Student: What surface does this minibinder cover on its target, a Costars domain-containing protein from Paramecium?

The target sequence is: MDEPIQSEIEEIKRDIQRLGTKNAEGKYVVKFGVLCNDEKIVQYYEVFFINIRGALVRTLKAAKKQNIVDFQESWFFKSINDNYDIILK

The starting binder is: SAEARATRRDLQELKRLLRQLNASTDYRRKVRLVRQLLVIAARHPDSFGPIYRRAQALLRYNQAKVAAEEQ

Here is the predicted structure of the unmutated complex.
Amino acid sequence: MDEPIQSEIEEIKRDIQRLGTKNAEGKYVVKFGVLCNDEKIVQYYEVFFINIRGALVRTLKAAKKQNIVDFQESWFFKSINDNYDIILK
Amino acid sequence: SAEARATRRDLQELKRLLRQLNASTDYRRKVRLVRQLLVIAARHPDSFGPIYRRAQALLRYNQAKVAAEEQ
């Protein structure tokens, strides 16, 4: 399962460009809730993973570690906030 | 619609194959299962494009593992 994470990172870049809008700096931004409710993203993660939201978070964290996306991390007690901005760098 | 129902049925079949893939420890069996994923995902390119692309990556990965076992 090691190399598939790069495929997921490449797909999420395309998804952010498809679903997001450009900010004042020209970078694509999308709300986390928009990603996790998109039909194509849900179908993809539904096939490959048991926990769709958890797997999407794992993909986004891996992309952030690679400096491909940026977002505020807050996992203190509840689910990830659907209003978090995901910024494509 | 009939197309939406066919896509939904094929989505359930993809999920079933993935369950078998994840349960297997045999790379030759994994290759056979991934080839079945590719056939089904190709039926619905608009809906299953990302699934198809990941299945291609899974095929390359598992074929490399089979080749490594033969060394």

Tutor: It covers a largely hydrophobic patch formed by target Y44, V47 and F48, bordered by Q43 and the acidic E8, E11 and E46. The binder meets it with helices 1 and 3. Every structure and binding effect here is computed, not measured.

Student: What does K15Y+D46S do?

Tutor: Binder K15, on helix 1, forms a salt bridge with target E46 and rests against V47, while binder D46, on helix 3, grazes target K40. The variant ranks lower than the start and has no reliable docked position. Losing the salt bridge may matter, but neither substitution is tested alone.

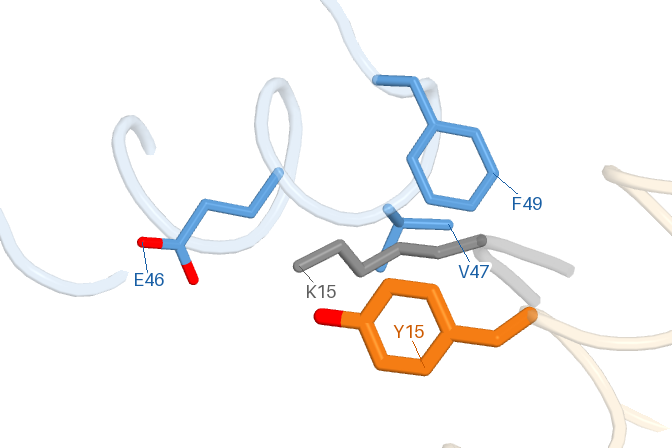
K15Y is shown with the old side chain in gray, the new one in orange, and target E46, V47 and F49 in blue. In every panel, a dashed line is a polar contact in that particular model; a bond that most other predictions lack is treated as absent in the text.

Student: And L11A+Y61I?

Tutor: Binder L11, on helix 1, lies against target Q43, and binder Y61, on helix 3, just reaches target M1. This is expected to be a much weaker binder, and its placement is uncertain. Alanine probably covers less surface than leucine, though Y61I could also contribute.

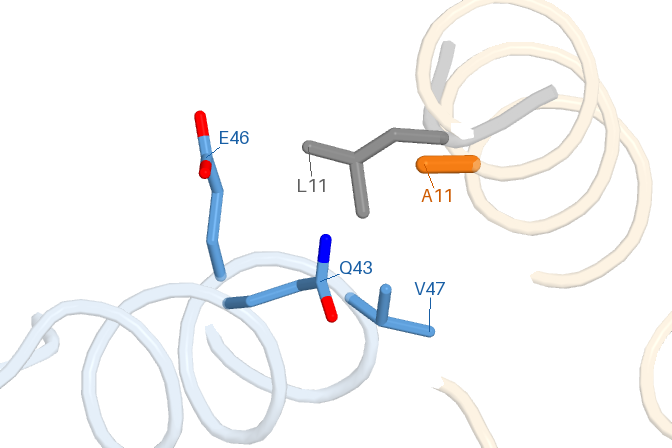
L11A is shown with target Q43, E46 and V47.

Student: What about R54H?

Tutor: Binder R54, on helix 3, pairs with target E8 and lies against Y44 and F48. The variant ranks about the same, so the start remains the working design. Histidine contacts target P4, E8, Y44 and F48 and hydrogen bonds to Y44, which may offset the lost salt bridge.

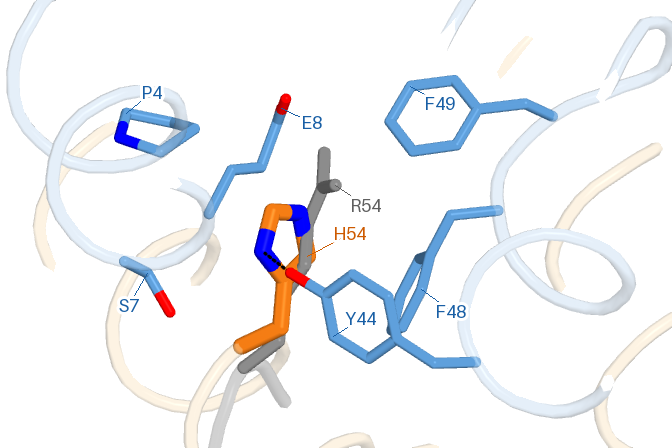
R54H appears with target P4, E8, Y44 and F48.

Student: How does R54S compare?

Tutor: Replacing that same arginine, with its contacts to target E8, Y44 and F48, now ranks far lower. No dependable bound arrangement emerges. Serine is presumably too short to cover the aromatic rings, and it has no charge to pair with the glutamate.

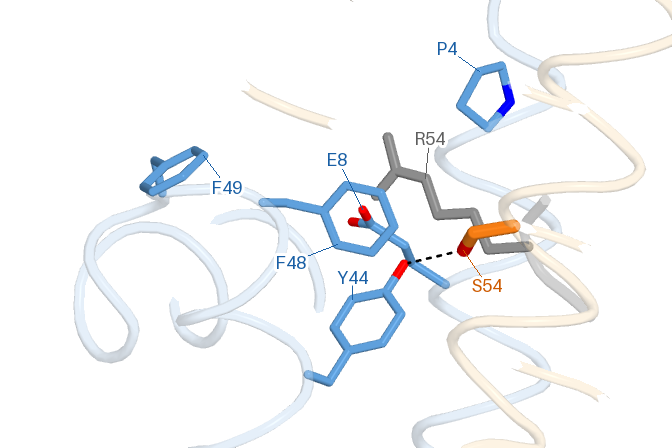
R54S appears with target E8, Y44 and F48.

Student: What happens with I51V?

Tutor: Binder I51, on helix 3, sits against target Y44, V47 and F48. The variant is expected to be a far weaker binder and cannot be placed with confidence. Valine is only one carbon smaller, which suggests that this hydrophobic patch needs a close fit.

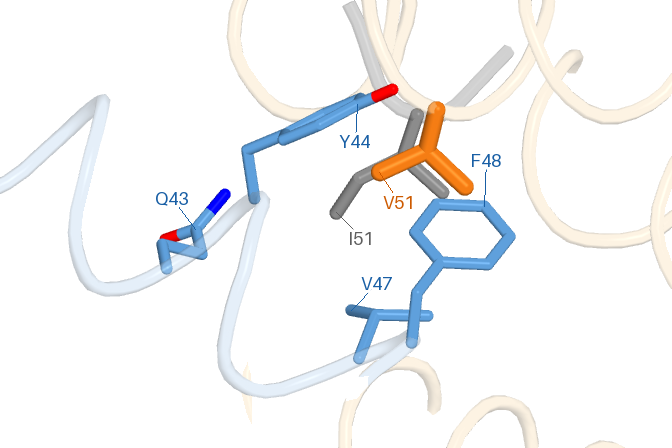
I51V is drawn with target Y44, V47 and F48.

Student: And A57P?

Tutor: Binder A57 brushes target E3 and S7. Proline ranks far lower, with no trustworthy placement. It lacks the backbone hydrogen used in helical hydrogen bonding, so it probably distorts helix 3.

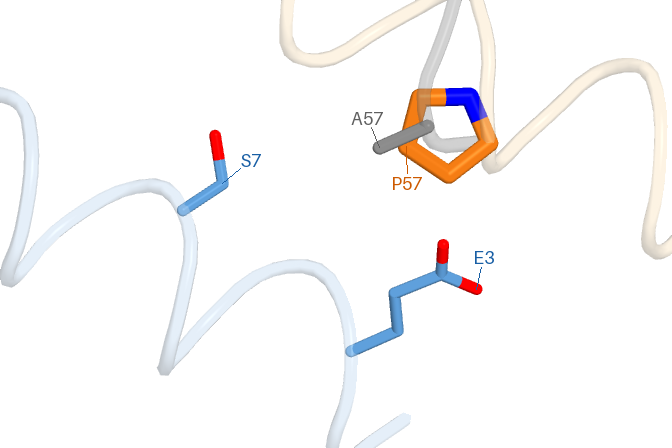
A57P is drawn with target E3 and S7.

Student: What does P50A+R54M give?

Tutor: Binder P50, on helix 3, touches target E11 and Y44, and binder R54 spans target E8, Y44 and F48. The ranking is essentially unchanged, and the pair is not kept. Alanine retains the proline's partners, while methionine contacts target P4, S7, E8, Y44 and F48. Broad packing may compensate for the missing charge.

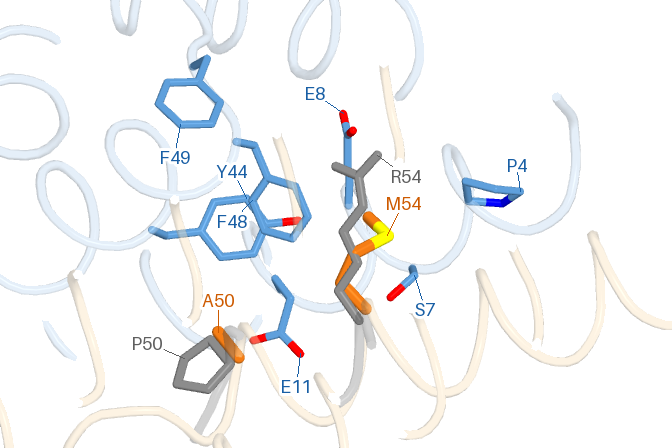
P50A+R54M is shown with target E8, E11, Y44 and F48.

Student: What about L37M?

Tutor: Binder L37, on helix 2, has no consistent contact with the target. The variant ranks far higher and becomes the working design. Methionine reaches target F48, probably because its longer, flexible chain can settle against the ring. Binder R8 also gains a salt bridge to target E46, and binder L11 now touches target V47.

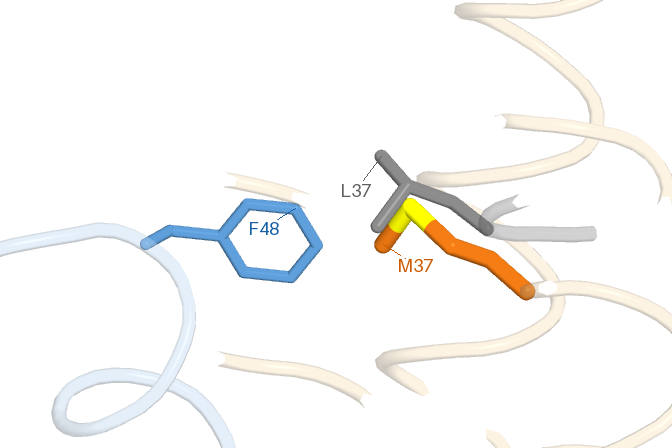
L37M is shown with target F48.

Student: On that design, what does D46E+R54H do?

Tutor: Binder D46 only skims target K40, whereas binder R54 pairs with target E8 and covers Y44 and F48. The combination ranks far below the working design. The new glutamate still hardly meets target K40, and histidine exchanges the salt bridge for a hydrogen bond to target Y44. This variant alone cannot separate their effects.

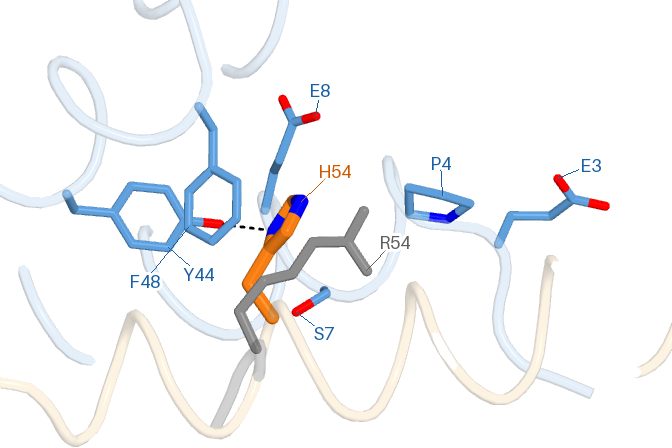
R54H, from D46E+R54H, appears with target P4, E8, Y44 and F48.

Student: And R54H without D46E?

Tutor: Changing only the arginine that meets target E8, Y44 and F48 is also expected to give a much weaker binder, so R54H suffices for a large drop. Histidine has the same partners as it does in the starting background, where it is harmless. Binder L18 loses target V47, but the contacts don't clearly explain the difference. Tolerance of a substitution can depend on the rest of the design.

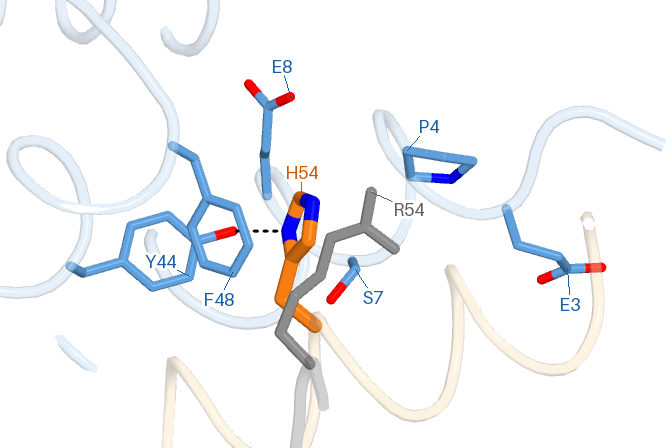
R54H appears with target S7, E8, Y44 and F48.

Student: How does L18I+A64R fare?

Tutor: Binder L18, on helix 1, rests on target V47 and F48, while binder A64, on helix 3, has no lasting target contact. This is expected to be a stronger binder, and both substitutions join L37M in the working design. Isoleucine keeps the leucine's partners. Arginine adds a salt bridge to target E3 and a hydrogen bond to the backbone of target M1, although binder R8 loses its bridge to target E46. The new polar contacts are a plausible cause, but neither substitution is isolated.

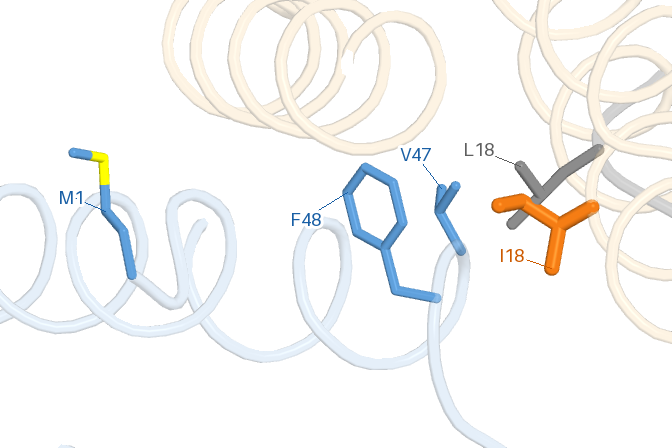
L18I is drawn with target M1, V47 and F48.

Student: What happens with P50F?

Tutor: The binder's proline sits against target E11 and Y44. Phenylalanine ranks far lower. It touches the same residues, but binder L11 loses target V47, and the backbone of binder D46 loses a hydrogen bond to target K40. The bulky ring may shift how the binder sits.

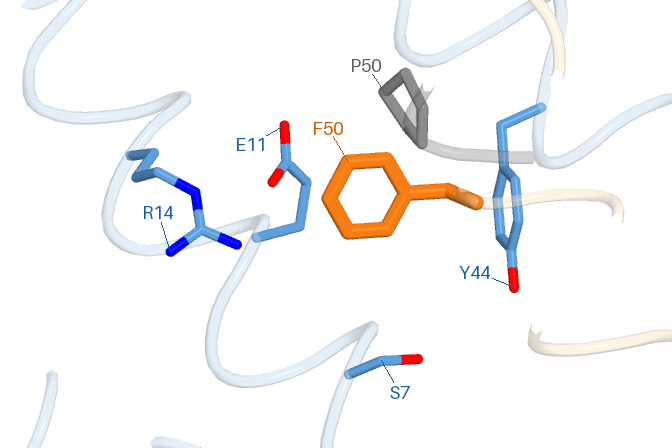
P50F is drawn with target S7, E11, R14 and Y44.

Student: And A57L?

Tutor: In the working design, binder A57 lies against target E3. The variant is expected to be a weaker binder. Leucine only grazes target P4 and S7, and binder R54 loses contact with target S7. A small side chain probably lets the helix approach more closely.

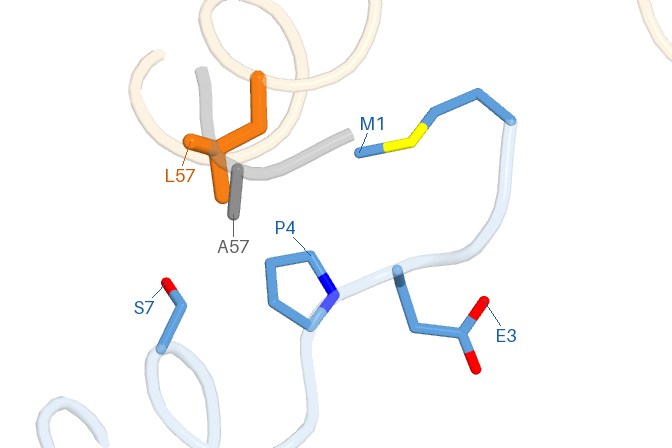
A57L is shown with target E3, P4 and S7.

Student: What does F48T+R60Y do?

Tutor: On helix 3, the binder's own F48 contacts target Q43, and binder R60 lightly touches target E3. Together the substitutions rank far lower. Neither new residue holds a steady target contact. Losing aromatic packing, or a positive charge near target E3, could each be responsible.

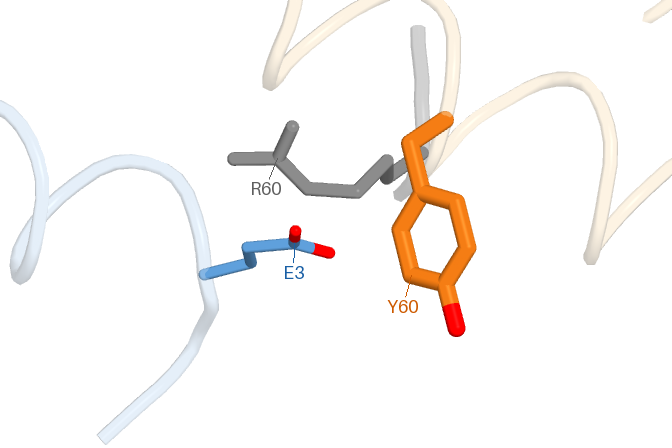
R60Y is shown with target E3.

Student: What about L58A?

Tutor: Binder L58, on helix 3, contacts both target P4 and F48. With alanine, a much weaker binder is expected. The small side chain merely brushes target M1, and binder M37 loses target F48. Leucine seems to link two parts of the target surface while supporting neighboring packing.

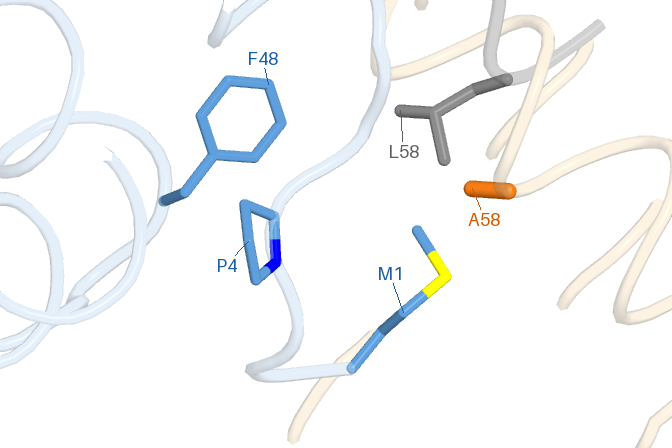
L58A appears with target M1, P4 and F48.

Student: How does P50I+R54Q compare?

Tutor: Binder P50 meets target E11 and Y44, while binder R54 contacts target S7, Y44 and F48 and pairs with E8. The variant ranks far lower. Isoleucine additionally reaches target K40 and I41. Glutamine hydrogen bonds to target S7 and Y44 but gives up E8 and F48. Either the added bulk or those lost contacts may outweigh the gains.

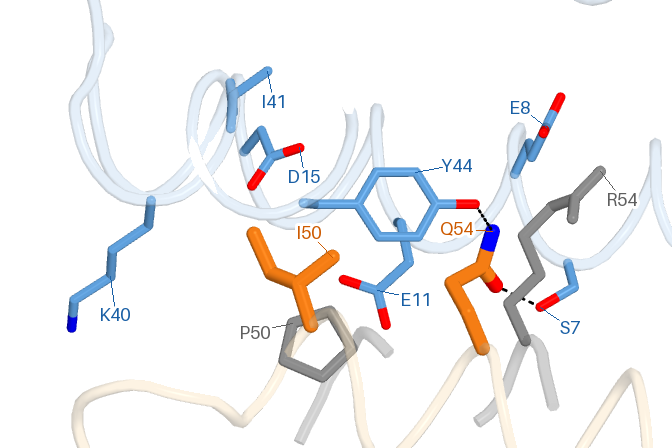
P50I+R54Q appears with target S7, E8, E11, K40, I41 and Y44.

Student: And R54K?

Tutor: This again replaces the arginine lying across target S7, E8, Y44 and F48. It ranks about level with the working design and is not kept. Lysine preserves the salt bridge to target E8 and contact with both rings, so another long, positive side chain appears to serve.

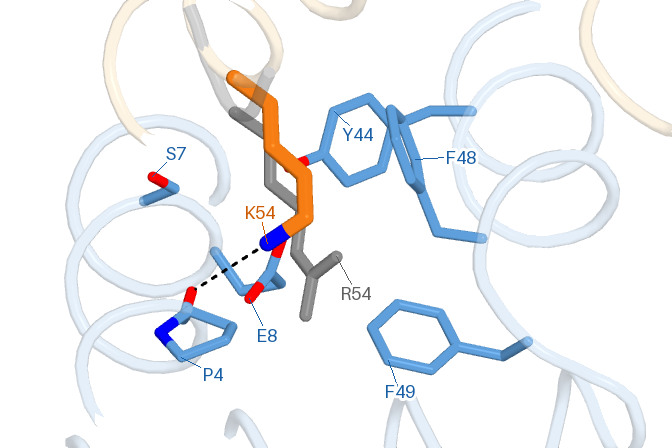
R54K is drawn with target E8, Y44 and F48.

Student: Which design is best overall?

Tutor: The one carrying L18I+L37M+A64R, which ranks far higher than the start and has a confidently predicted interface.

Its sequence is: SAEARATRRDLQELKRLIRQLNASTDYRRKVRLVRQMLVIAARHPDSFGPIYRRAQALLRYNQRKVAAEEQ

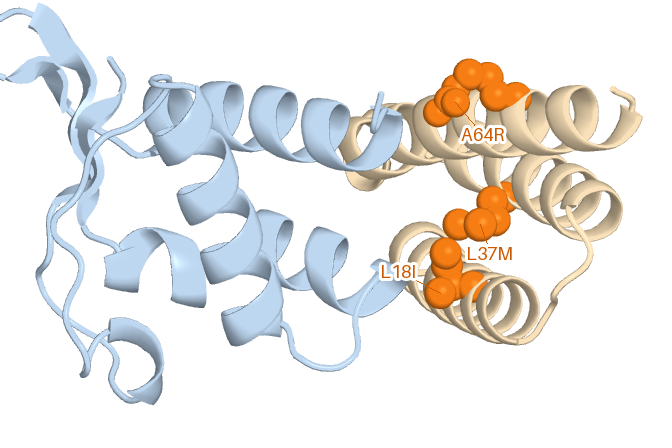
The whole final complex shows the target in pale blue and the binder in pale orange, with binder I18, M37 and R64 as orange spheres.

Student: What does this target want from a binder?

Tutor: The predictions favor close hydrophobic coverage of target Y44, V47 and F48, supplied by binder L11, I18, M37, I51 and L58. Single substitutions give the clearest support to methionine at binder position 37, isoleucine at 51 and leucine at 58. Binder F48 adds packing against target Q43.

Around that patch, they favor positive side chains facing the glutamates: binder K15, R53, R54 and R64 pair with target E46, E11, E8 and E3, respectively. Binder position 54 also covers the aromatic rings, so arginine or lysine suits it. Methionine is tolerated alongside P50A in the starting design, and histidine only before L37M is added.

The predictions argue against shrinking binder I51 or L58, putting serine at 54, or placing a bulky ring at 50. They favor keeping binder positions 50 and 57 compact, with alanine at 57, where proline is likely to disrupt the helix that carries most of the interface.